Mutating an antibody against a Nocardia recombinase domain

The starting design is an antibody Fv set against a resolvase/invertase-type recombinase catalytic domain-containing protein from Nocardia. All structures and binding changes here come from a computational model, not from measurement.

Target: MIYGYARAAHPWDLTVEVVSLRRSGCDHVFHDAYTEDDPREDWAQLIERVQPGDTIRFVEFDRVARDTDEAVFILDGLTELGVQTEFLVHRH

Starting design: VH: QVQLVQSGAEVRKPGASTKVSCKASGYAFRFRFIHWVRQAPGQGLEWMGIILPYNGSTTYAQKLQGRVTMTRDTSTSTVYMELSSLRSEDTAVYYCARDKYFGPYPTYEFDYWGQGTLVTVSS VL: QSVLTQPSSVSGTPGQRVTISCSGSSSNIGSNSVNWYQQLPGTAPKLLIYGNSLRPSGVPDRFSGSKSGTSASLAISGLQSEDEADYYCAAYDSSLDAGVFGGGTKLTVL

Backbone model:
Amino acid sequence: MIYGYARAAHPWDLTVEVVSLRRSGCDHVFHDAYTEDDPREDWAQLIERVQPGDTIRFVEFDRVARDTDEAVFILDGLTELGVQTEFLVHRH
Amino acid sequence: QVQLVQSGAEVRKPGASTKVSCKASGYAFRFRFIHWVRQAPGQGLEWMGIILPYNGSTTYAQKLQGRVTMTRDTSTSTVYMELSSLRSEDTAVYYCARDKYFGPYPTYEFDYWGQGTLVTVSS
Amino acid sequence: QSVLTQPSSVSGTPGQRVTISCSGSSSNIGSNSVNWYQQLPGTAPKLLIYGNSLRPSGVPDRFSGSKSGTSASLAISGLQSEDEADYYCAAYDSSLDAGVFGGGTKLTVL
Repeated sequence: MIYGYARAAHPWDLTVEVVSLRRSGCDHVFHDAYTEDDPREDWAQLIERVQPGDTIRFVEFDRVARDTDEAVFILDGLTELGVQTEFLVHRH
Repeated sequence: QVQLVQSGAEVRKPGASTKVSCKASGYAFRFRFIHWVRQAPGQGLEWMGIILPYNGSTTYAQKLQGRVTMTRDTSTSTVYMELSSLRSEDTAVYYCARDKYFGPYPTYEFDYWGQGTLVTVSS
Repeated sequence: QSVLTQPSSVSGTPGQRVTISCSGSSSNIGSNSVNWYQQLPGTAPKLLIYGNSLRPSGVPDRFSGSKSGTSASLAISGLQSEDEADYYCAAYDSSLDAGVFGGGTKLTVL
């Protein structure tokens, strides 16, 4: 399975990310908004759903988490689960 | 299938120590906090502390500071809670519980629990 | 004494709606999400509500949670005999840097 994950502060930006991930060939796209008290419900569901050999695709690195140390932690954990990660846009 | 399987019941004398184990399976052990919570007979739940297996980082309840130690063994996916200088009021069922968040900070939301370990402190 | 305050017991009849209150402070419920646990006799607690009002998979929609200020409420509609259990509210407390629980509420289904 190829899953997409989108996260943005504004509904329009979130919609654009979801569409971009679907057009790239994701089988399903999970999404959360950056709002006050955001529980990241879709992220939690995605993590429970992934299996070894699955892929999670993001638009870019900072969609994993805004804190770099948190993002690296999460990506390391996905690697241990046997989950591949891909980005539509690479930082330089 | 996520499971937390704890070690068996113990009987200890006052002043002794107890060490309870909690073996995790079915998820990426290192990447979620494990909490410990106890329940004295007929009483409510009391939070004891947390450990992040990724690096062994811990935080303990203030009333237990100096008596409790939480450790992990990543090779066996096991966390341990050791409570020293036991008193009769430490008689309780001890639970390990997994933090819900896949990440390096706890949410204090406990989505899976061990079966509990009764520790009886009697003279 | 528990940091969060709950009634010691509530009761209802099958089909009724009951609520369980949880009172805290600005350092816990006022600043942080409330979660709820159901504990059946002789068993470990089970997560019932997280993030104030969200249900984990497998929890029926007749369980609902809410929060206002420093107080929270668990509502159980369509009460059933299997709902008879102890219920605990919980939150992170920033002044204690600790998880805190209510004293628990015993729900009896008459």

Numbering runs sequentially along each chain, and antibody residues are marked heavy or light. Heavy CDR-H1 and CDR-H2 lie against the target's helical stretch from F73 to L81. Heavy CDR-H3 reaches between target I47 and I74 and alongside E70, while light CDR-L2 meets the loop at target P39. Heavy-chain arginines pair with target E48 and E80.

Each variant is built on the baseline, the best design so far, and replaces it only if predicted to bind better.

(1) The mutations are heavy F31->Y, R32->F and F102->I. Heavy F31 packs on target F73, D76, G77 and E80, heavy R32 pairs with target E48, and heavy F102 covers target I47, I74, G77, L78 and L81. Judged against the baseline, the predicted hold is looser. Tyrosine keeps the packing, but the salt bridge goes and isoleucine reaches only target I47 and G77, perhaps leaving a greasy patch underfilled.

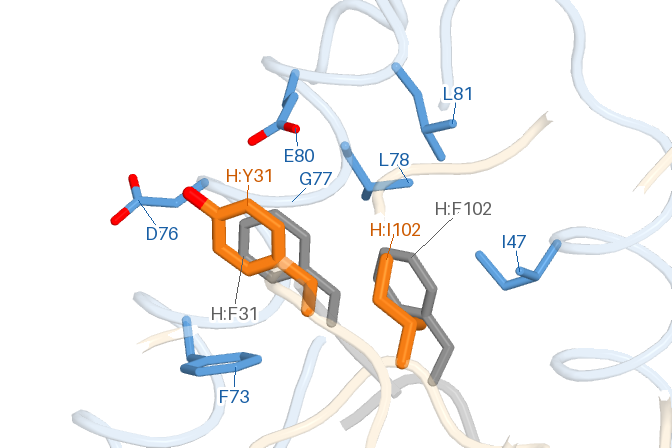
Heavy F102->I and F31->Y near target I47, F73 and G77, with old side chains gray, new ones orange and target residues blue. Dashes in these pictures mark polar contacts in a single prediction; the text follows the consensus of the predictions, so the two can differ.

(2) Heavy F31->N and R32->W come with light L54->F, replacing the contacts with target F73, E48 and P39 respectively. Predicted binding trails the baseline by far. Asparagine packs on target F73 and bonds to its backbone, tryptophan rests on target I47, and phenylalanine grazes target E41. Losing the broad ring contact at heavy 31 may contribute.

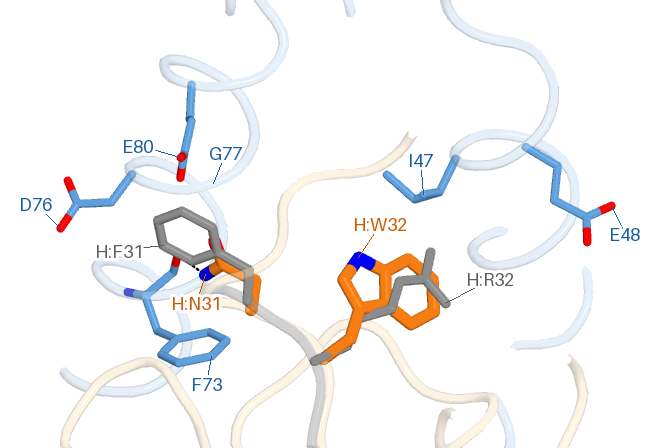
Heavy F31->N and R32->W near target I47, E48 and F73.

(3) Heavy F31->S, L52->Y and Y54->R change residues that all pack on target F73; heavy Y54 also hydrogen-bonds to target D76. I'd call this a heavy predicted loss. The model cannot place the antibody reliably, plausibly because the nonpolar cradle around target F73 is disrupted.

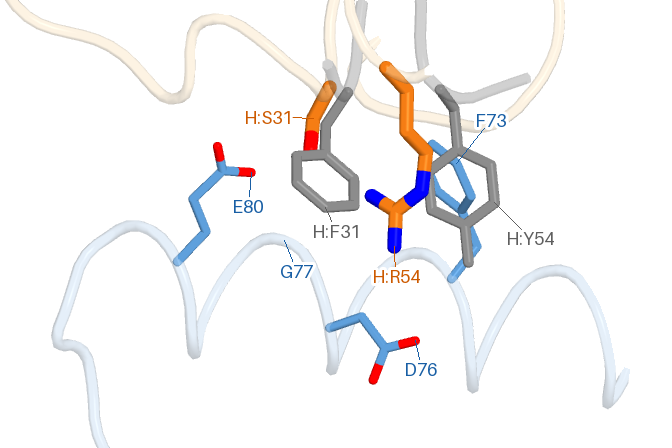
Heavy F31->S and Y54->R beside target F73 and D76.

(4) Heavy F102->H, heavy Y105->D and light L54->P alter the contacts with the target's I47 patch, E70 and P39 respectively. Under these mutations, the interface is expected to become much weaker. No dependable pose emerges, though aspartate near target E70 suggests repulsion.

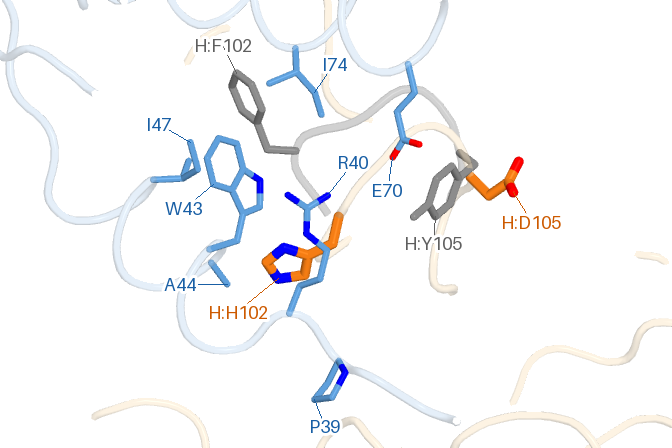
Heavy F102->H and Y105->D, laid onto the earlier pose, near target I47, E70 and I74.

(5) Heavy R32->G, heavy Y105->R and light L54->F replace the partners of target E48, E70 and P39. The predicted effect is strongly unfavorable. The pose shifts, neither new heavy residue holds a contact, and phenylalanine only brushes target D37. An opposite charge near target E70 apparently does not substitute for a ring.

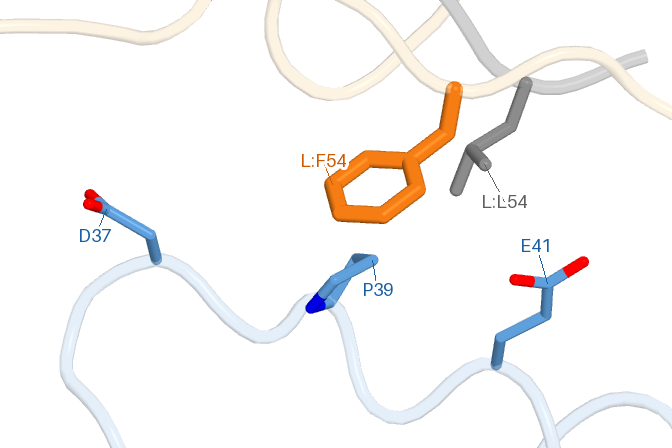
Light L54->F near target D37, P39 and E41.

(6) Heavy F31->R changes the ring on target F73, and heavy Y101->D changes the side chain hydrogen-bonding to target R40 and E70. The computed verdict is sharply destabilizing. Arginine gains a salt bridge to target E80, but aspartate sits near the like-charged target E70, a probable penalty. The pose moves, and heavy L52 leaves target F73.

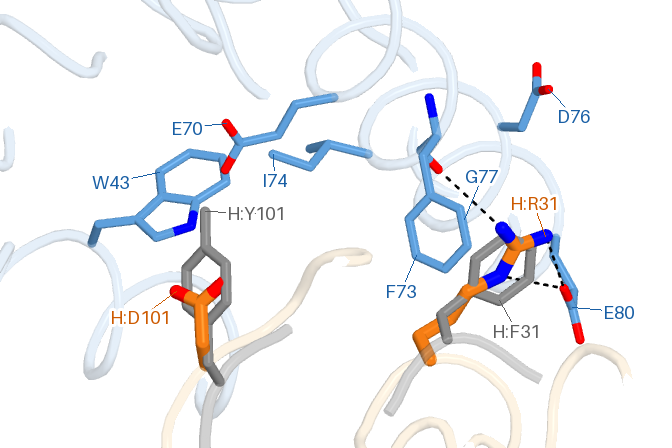
Heavy F31->R and Y101->D near target E70, F73 and E80.

(7) Heavy Y54->F and Y101->H replace tyrosines that hydrogen-bond to target D76 and to target R40 and E70, respectively. Against the baseline, the modelled grip is looser. Phenylalanine still packs on target F73, whereas histidine scarcely reaches target E70. The shorter ring probably cannot span the gap that tyrosine bridges.

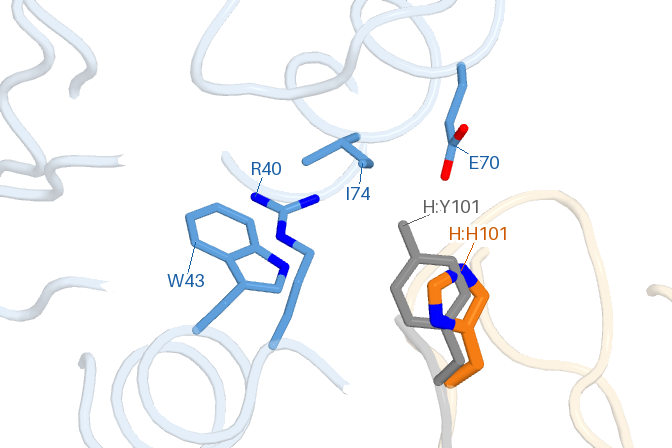
Heavy Y101->H near target R40 and E70.

(8) Heavy Y54->W and Y105->G replace rings resting on target F73 and E70. Predicted binding falls far behind the baseline. Tryptophan stays on target F73 without the bond to D76, and glycine makes no lasting contact. Lost packing, a floppier loop or the bulkier ring could each be responsible.

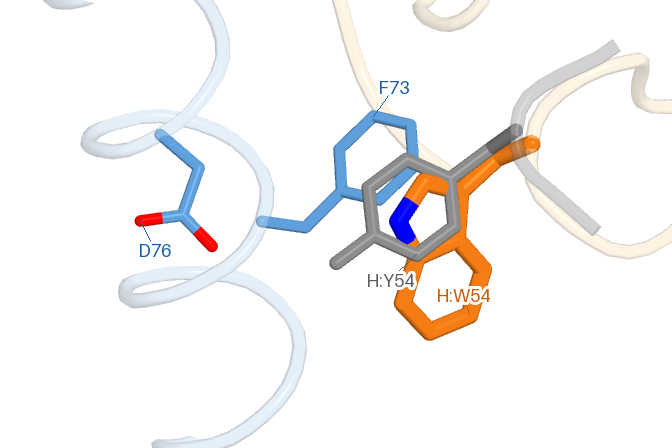
Heavy Y54->W beside target F73 and D76.

(9) Heavy R32->I and Y54->H change the salt bridge partner of target E48 and the hydrogen bond partner of target D76. I'd call the pair neutral for predicted binding, so the baseline stays. Isoleucine makes no stable contact, and histidine keeps only the packing on target F73. Both polar links therefore look dispensable, a reason not to blame earlier losses on them alone.

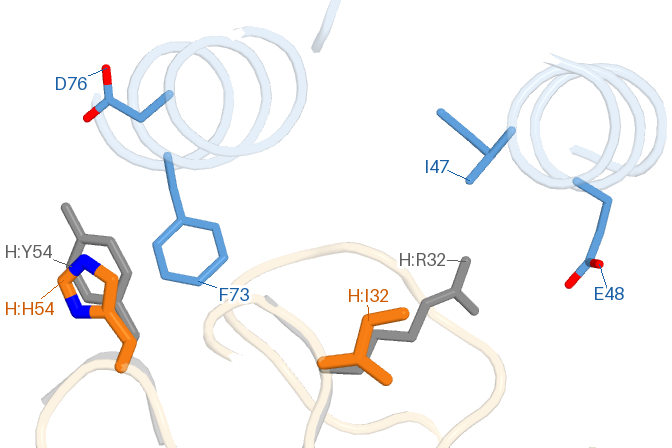
Heavy Y54->H and R32->I near target E48, F73 and D76.

(10) Heavy R32->K and Y54->W again change the partners of target E48 and of target F73 and D76. The interface is predicted to become much weaker. Yet lysine keeps the salt bridge, tryptophan packs on target F73, and light Y50 gains a bond to target E41. These contacts do not explain the loss, although tryptophan at heavy 54 is shared with variant 8.

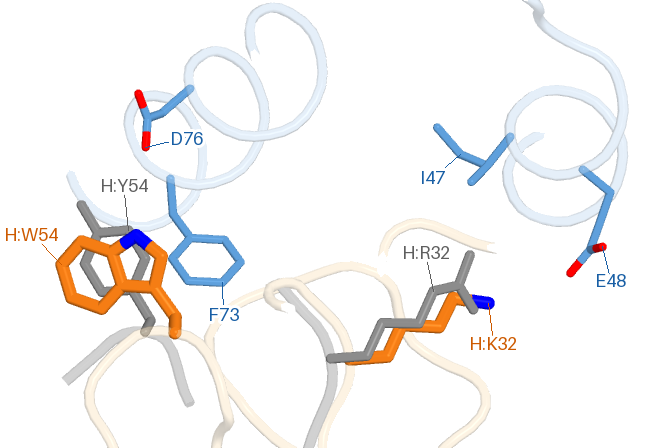
Heavy Y54->W and R32->K near target E48, F73 and D76.

(11) Heavy R30->S, Y101->W and Y105->F replace a salt bridge to target E80, hydrogen bonds to target R40 and E70, and packing on E70. The computed effect is unfavorable. Serine grazes target F73, tryptophan packs on target R40 and W43, and phenylalanine stays on target E70. The new packing seemingly fails to repay the lost polar links, and light L54 also leaves target P39.

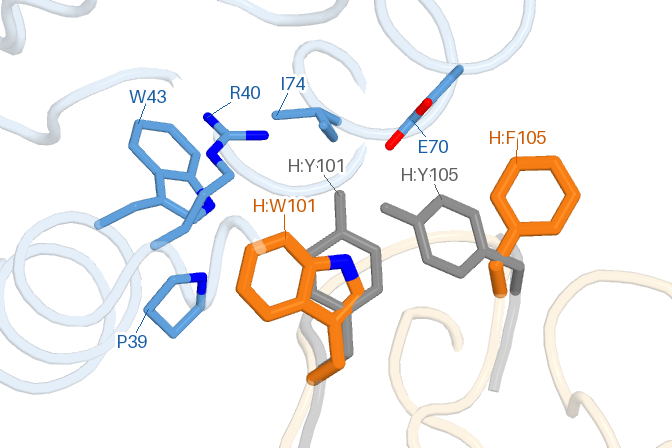
Heavy Y101->W and Y105->F near target R40, W43 and E70.

(12) Heavy F102->N replaces the ring on the target's I47 patch, and light S57->N changes a residue with no consistent contact. The predicted verdict is stabilizing, and both mutations enter the baseline. Heavy N102 hydrogen-bonds to target W43 and packs on I47, while light N57 just brushes target E48. A well-placed hydrogen bond may outweigh the lost nonpolar surface, though neither mutation is tested alone.

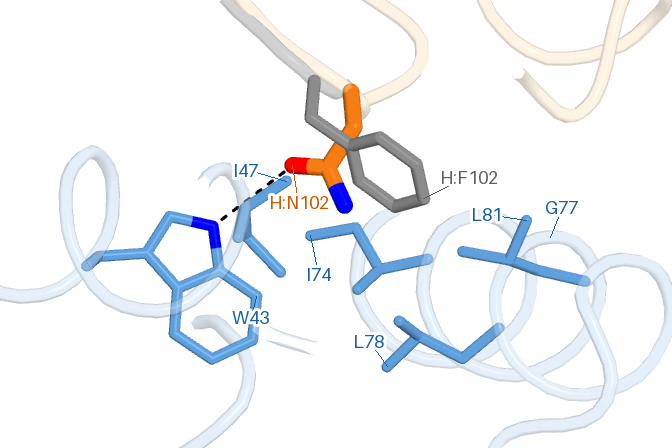
Heavy F102->N near target W43, I47 and I74.

(13) Heavy R32->K changes a residue now only grazing target I47, and heavy N102->D changes the partner of target W43. Judged against the new baseline, the predicted hold is far looser. The antibody adopts a different pose, with lysine out of steady contact and aspartate pairing with target R40 but close to E70. Charge seems a poor substitute for the neutral amide.

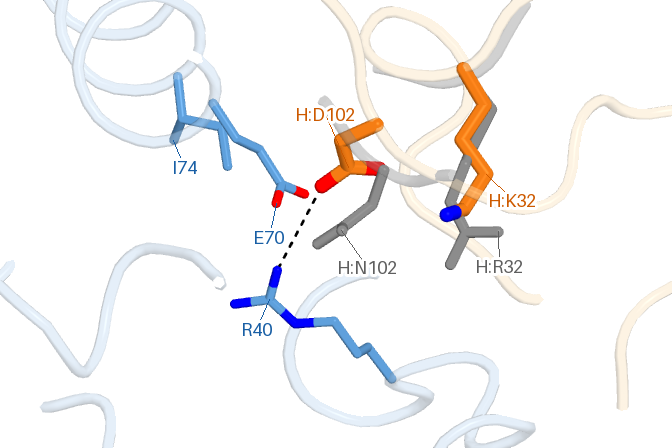
Heavy N102->D and R32->K, with the old binder laid onto the new pose, near target R40, E70 and I74.

(14) Heavy P104->I, heavy Y105->T and light L54->Y replace packing on target E70 and F73, on E70, and on P39 and E41, respectively. Predicted binding lags far behind the baseline, and the placement is uncertain. Removing proline's rigidity along with a neighboring ring may unsettle CDR-H3.

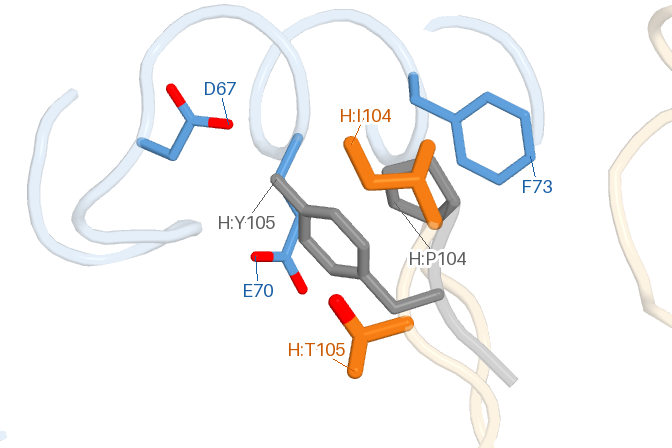
Heavy P104->I and Y105->T near target E70 and F73.

(15) Heavy Y54->V, R98->Y and N102->V replace packing on target F73, a faint contact with target E48, and the bond to target W43. I'd call this a large predicted loss. There is no trustworthy pose to inspect, but valine can supply neither a ring nor a side-chain hydrogen bond.

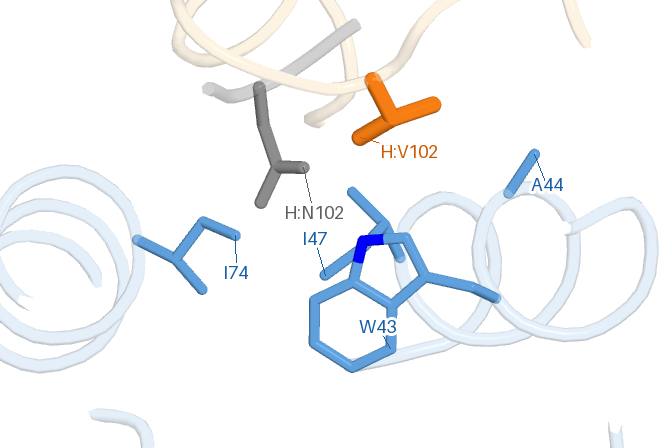
Heavy N102->V near target W43 and I47.

(16) Heavy Y54->V and light L54->M change residues resting on target F73 and on target P39 and E41. Under this pair, the interface is expected to weaken greatly. The model finds no convincing arrangement. Valine may be too short, or methionine too flexible, for the surface it must cover.

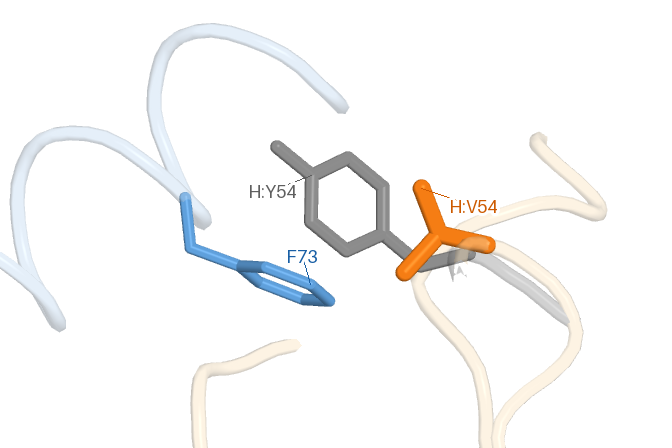
Heavy Y54->V, laid onto the earlier pose, beside target F73.

(17) The mutations are heavy Y27->D, heavy F31->Y and light Y50->W. Heavy Y27 grazes target L81, heavy F31 covers target F73 through E80, and light Y50, in the framework, brushes target E41 and A44. The predicted effect is favorable, and all three are kept. Aspartate remains marginal, heavy Y31 preserves the packing, and tryptophan packs on target P39, E41 and A44. The backbones of heavy F29 and R30 also gain bonds to target E80. These and the wider ring plausibly help, but no mutation earns sole credit; heavy F31->Y also appears in variant 1.

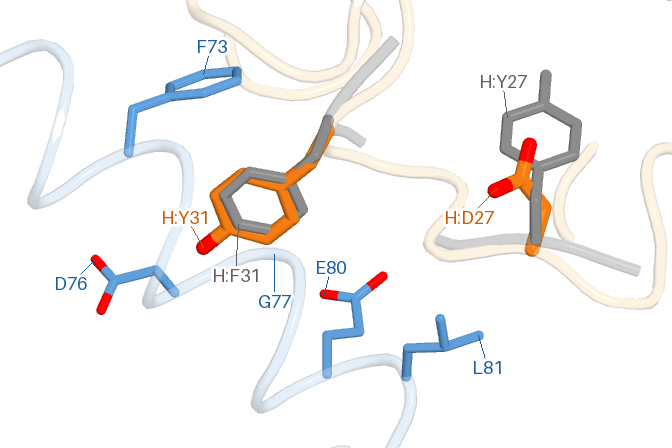
Heavy F31->Y and Y27->D near target F73, E80 and L81.

The best design is variant 17, predicted to bind better than the start and with a confidently modelled interface. It carries heavy Y27->D, F31->Y and F102->N, plus light Y50->W and S57->N.

Final design: VH: QVQLVQSGAEVRKPGASTKVSCKASGDAFRYRFIHWVRQAPGQGLEWMGIILPYNGSTTYAQKLQGRVTMTRDTSTSTVYMELSSLRSEDTAVYYCARDKYNGPYPTYEFDYWGQGTLVTVSS VL: QSVLTQPSSVSGTPGQRVTISCSGSSSNIGSNSVNWYQQLPGTAPKLLIWGNSLRPNGVPDRFSGSKSGTSASLAISGLQSEDEADYYCAAYDSSLDAGVFGGGTKLTVL

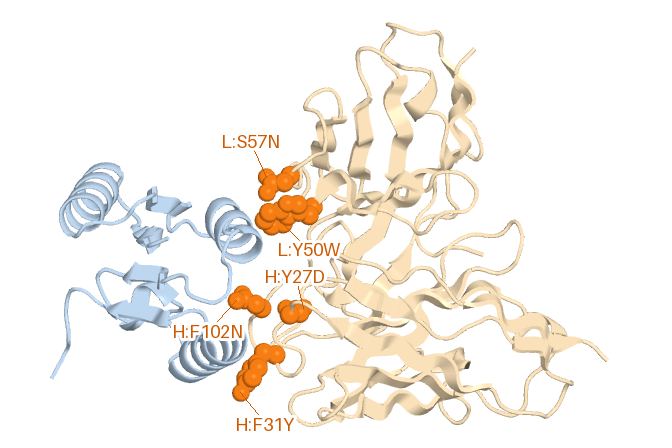
The final complex, with the target pale blue, the binder pale orange and side chains that differ from the start as orange spheres.

Since every variant combines mutations, preferences at single positions remain inferences. The predictions favor enclosing target F73 with phenylalanine or tyrosine at heavy 31, leucine at heavy 52, a modest ring at heavy 54 and proline at heavy 104. They favor tyrosines at heavy 101 and 105 against target E70, and a neutral amide at heavy 102 for target W43. Target E80 is served by heavy R30 and the nearby backbone, and the target's P39 and E41 by light W50 and L54. The salt bridge from heavy R32 and the bond to target D76 appear optional.

The predictions disfavor acids near target E70, tryptophan or valine at heavy 54, and loss of the ring at heavy 31 or 105. Every variant that replaces light L54 also fares much worse in the model. Although this surface is acidic, added positive charge brings no predicted gain in the combinations tried.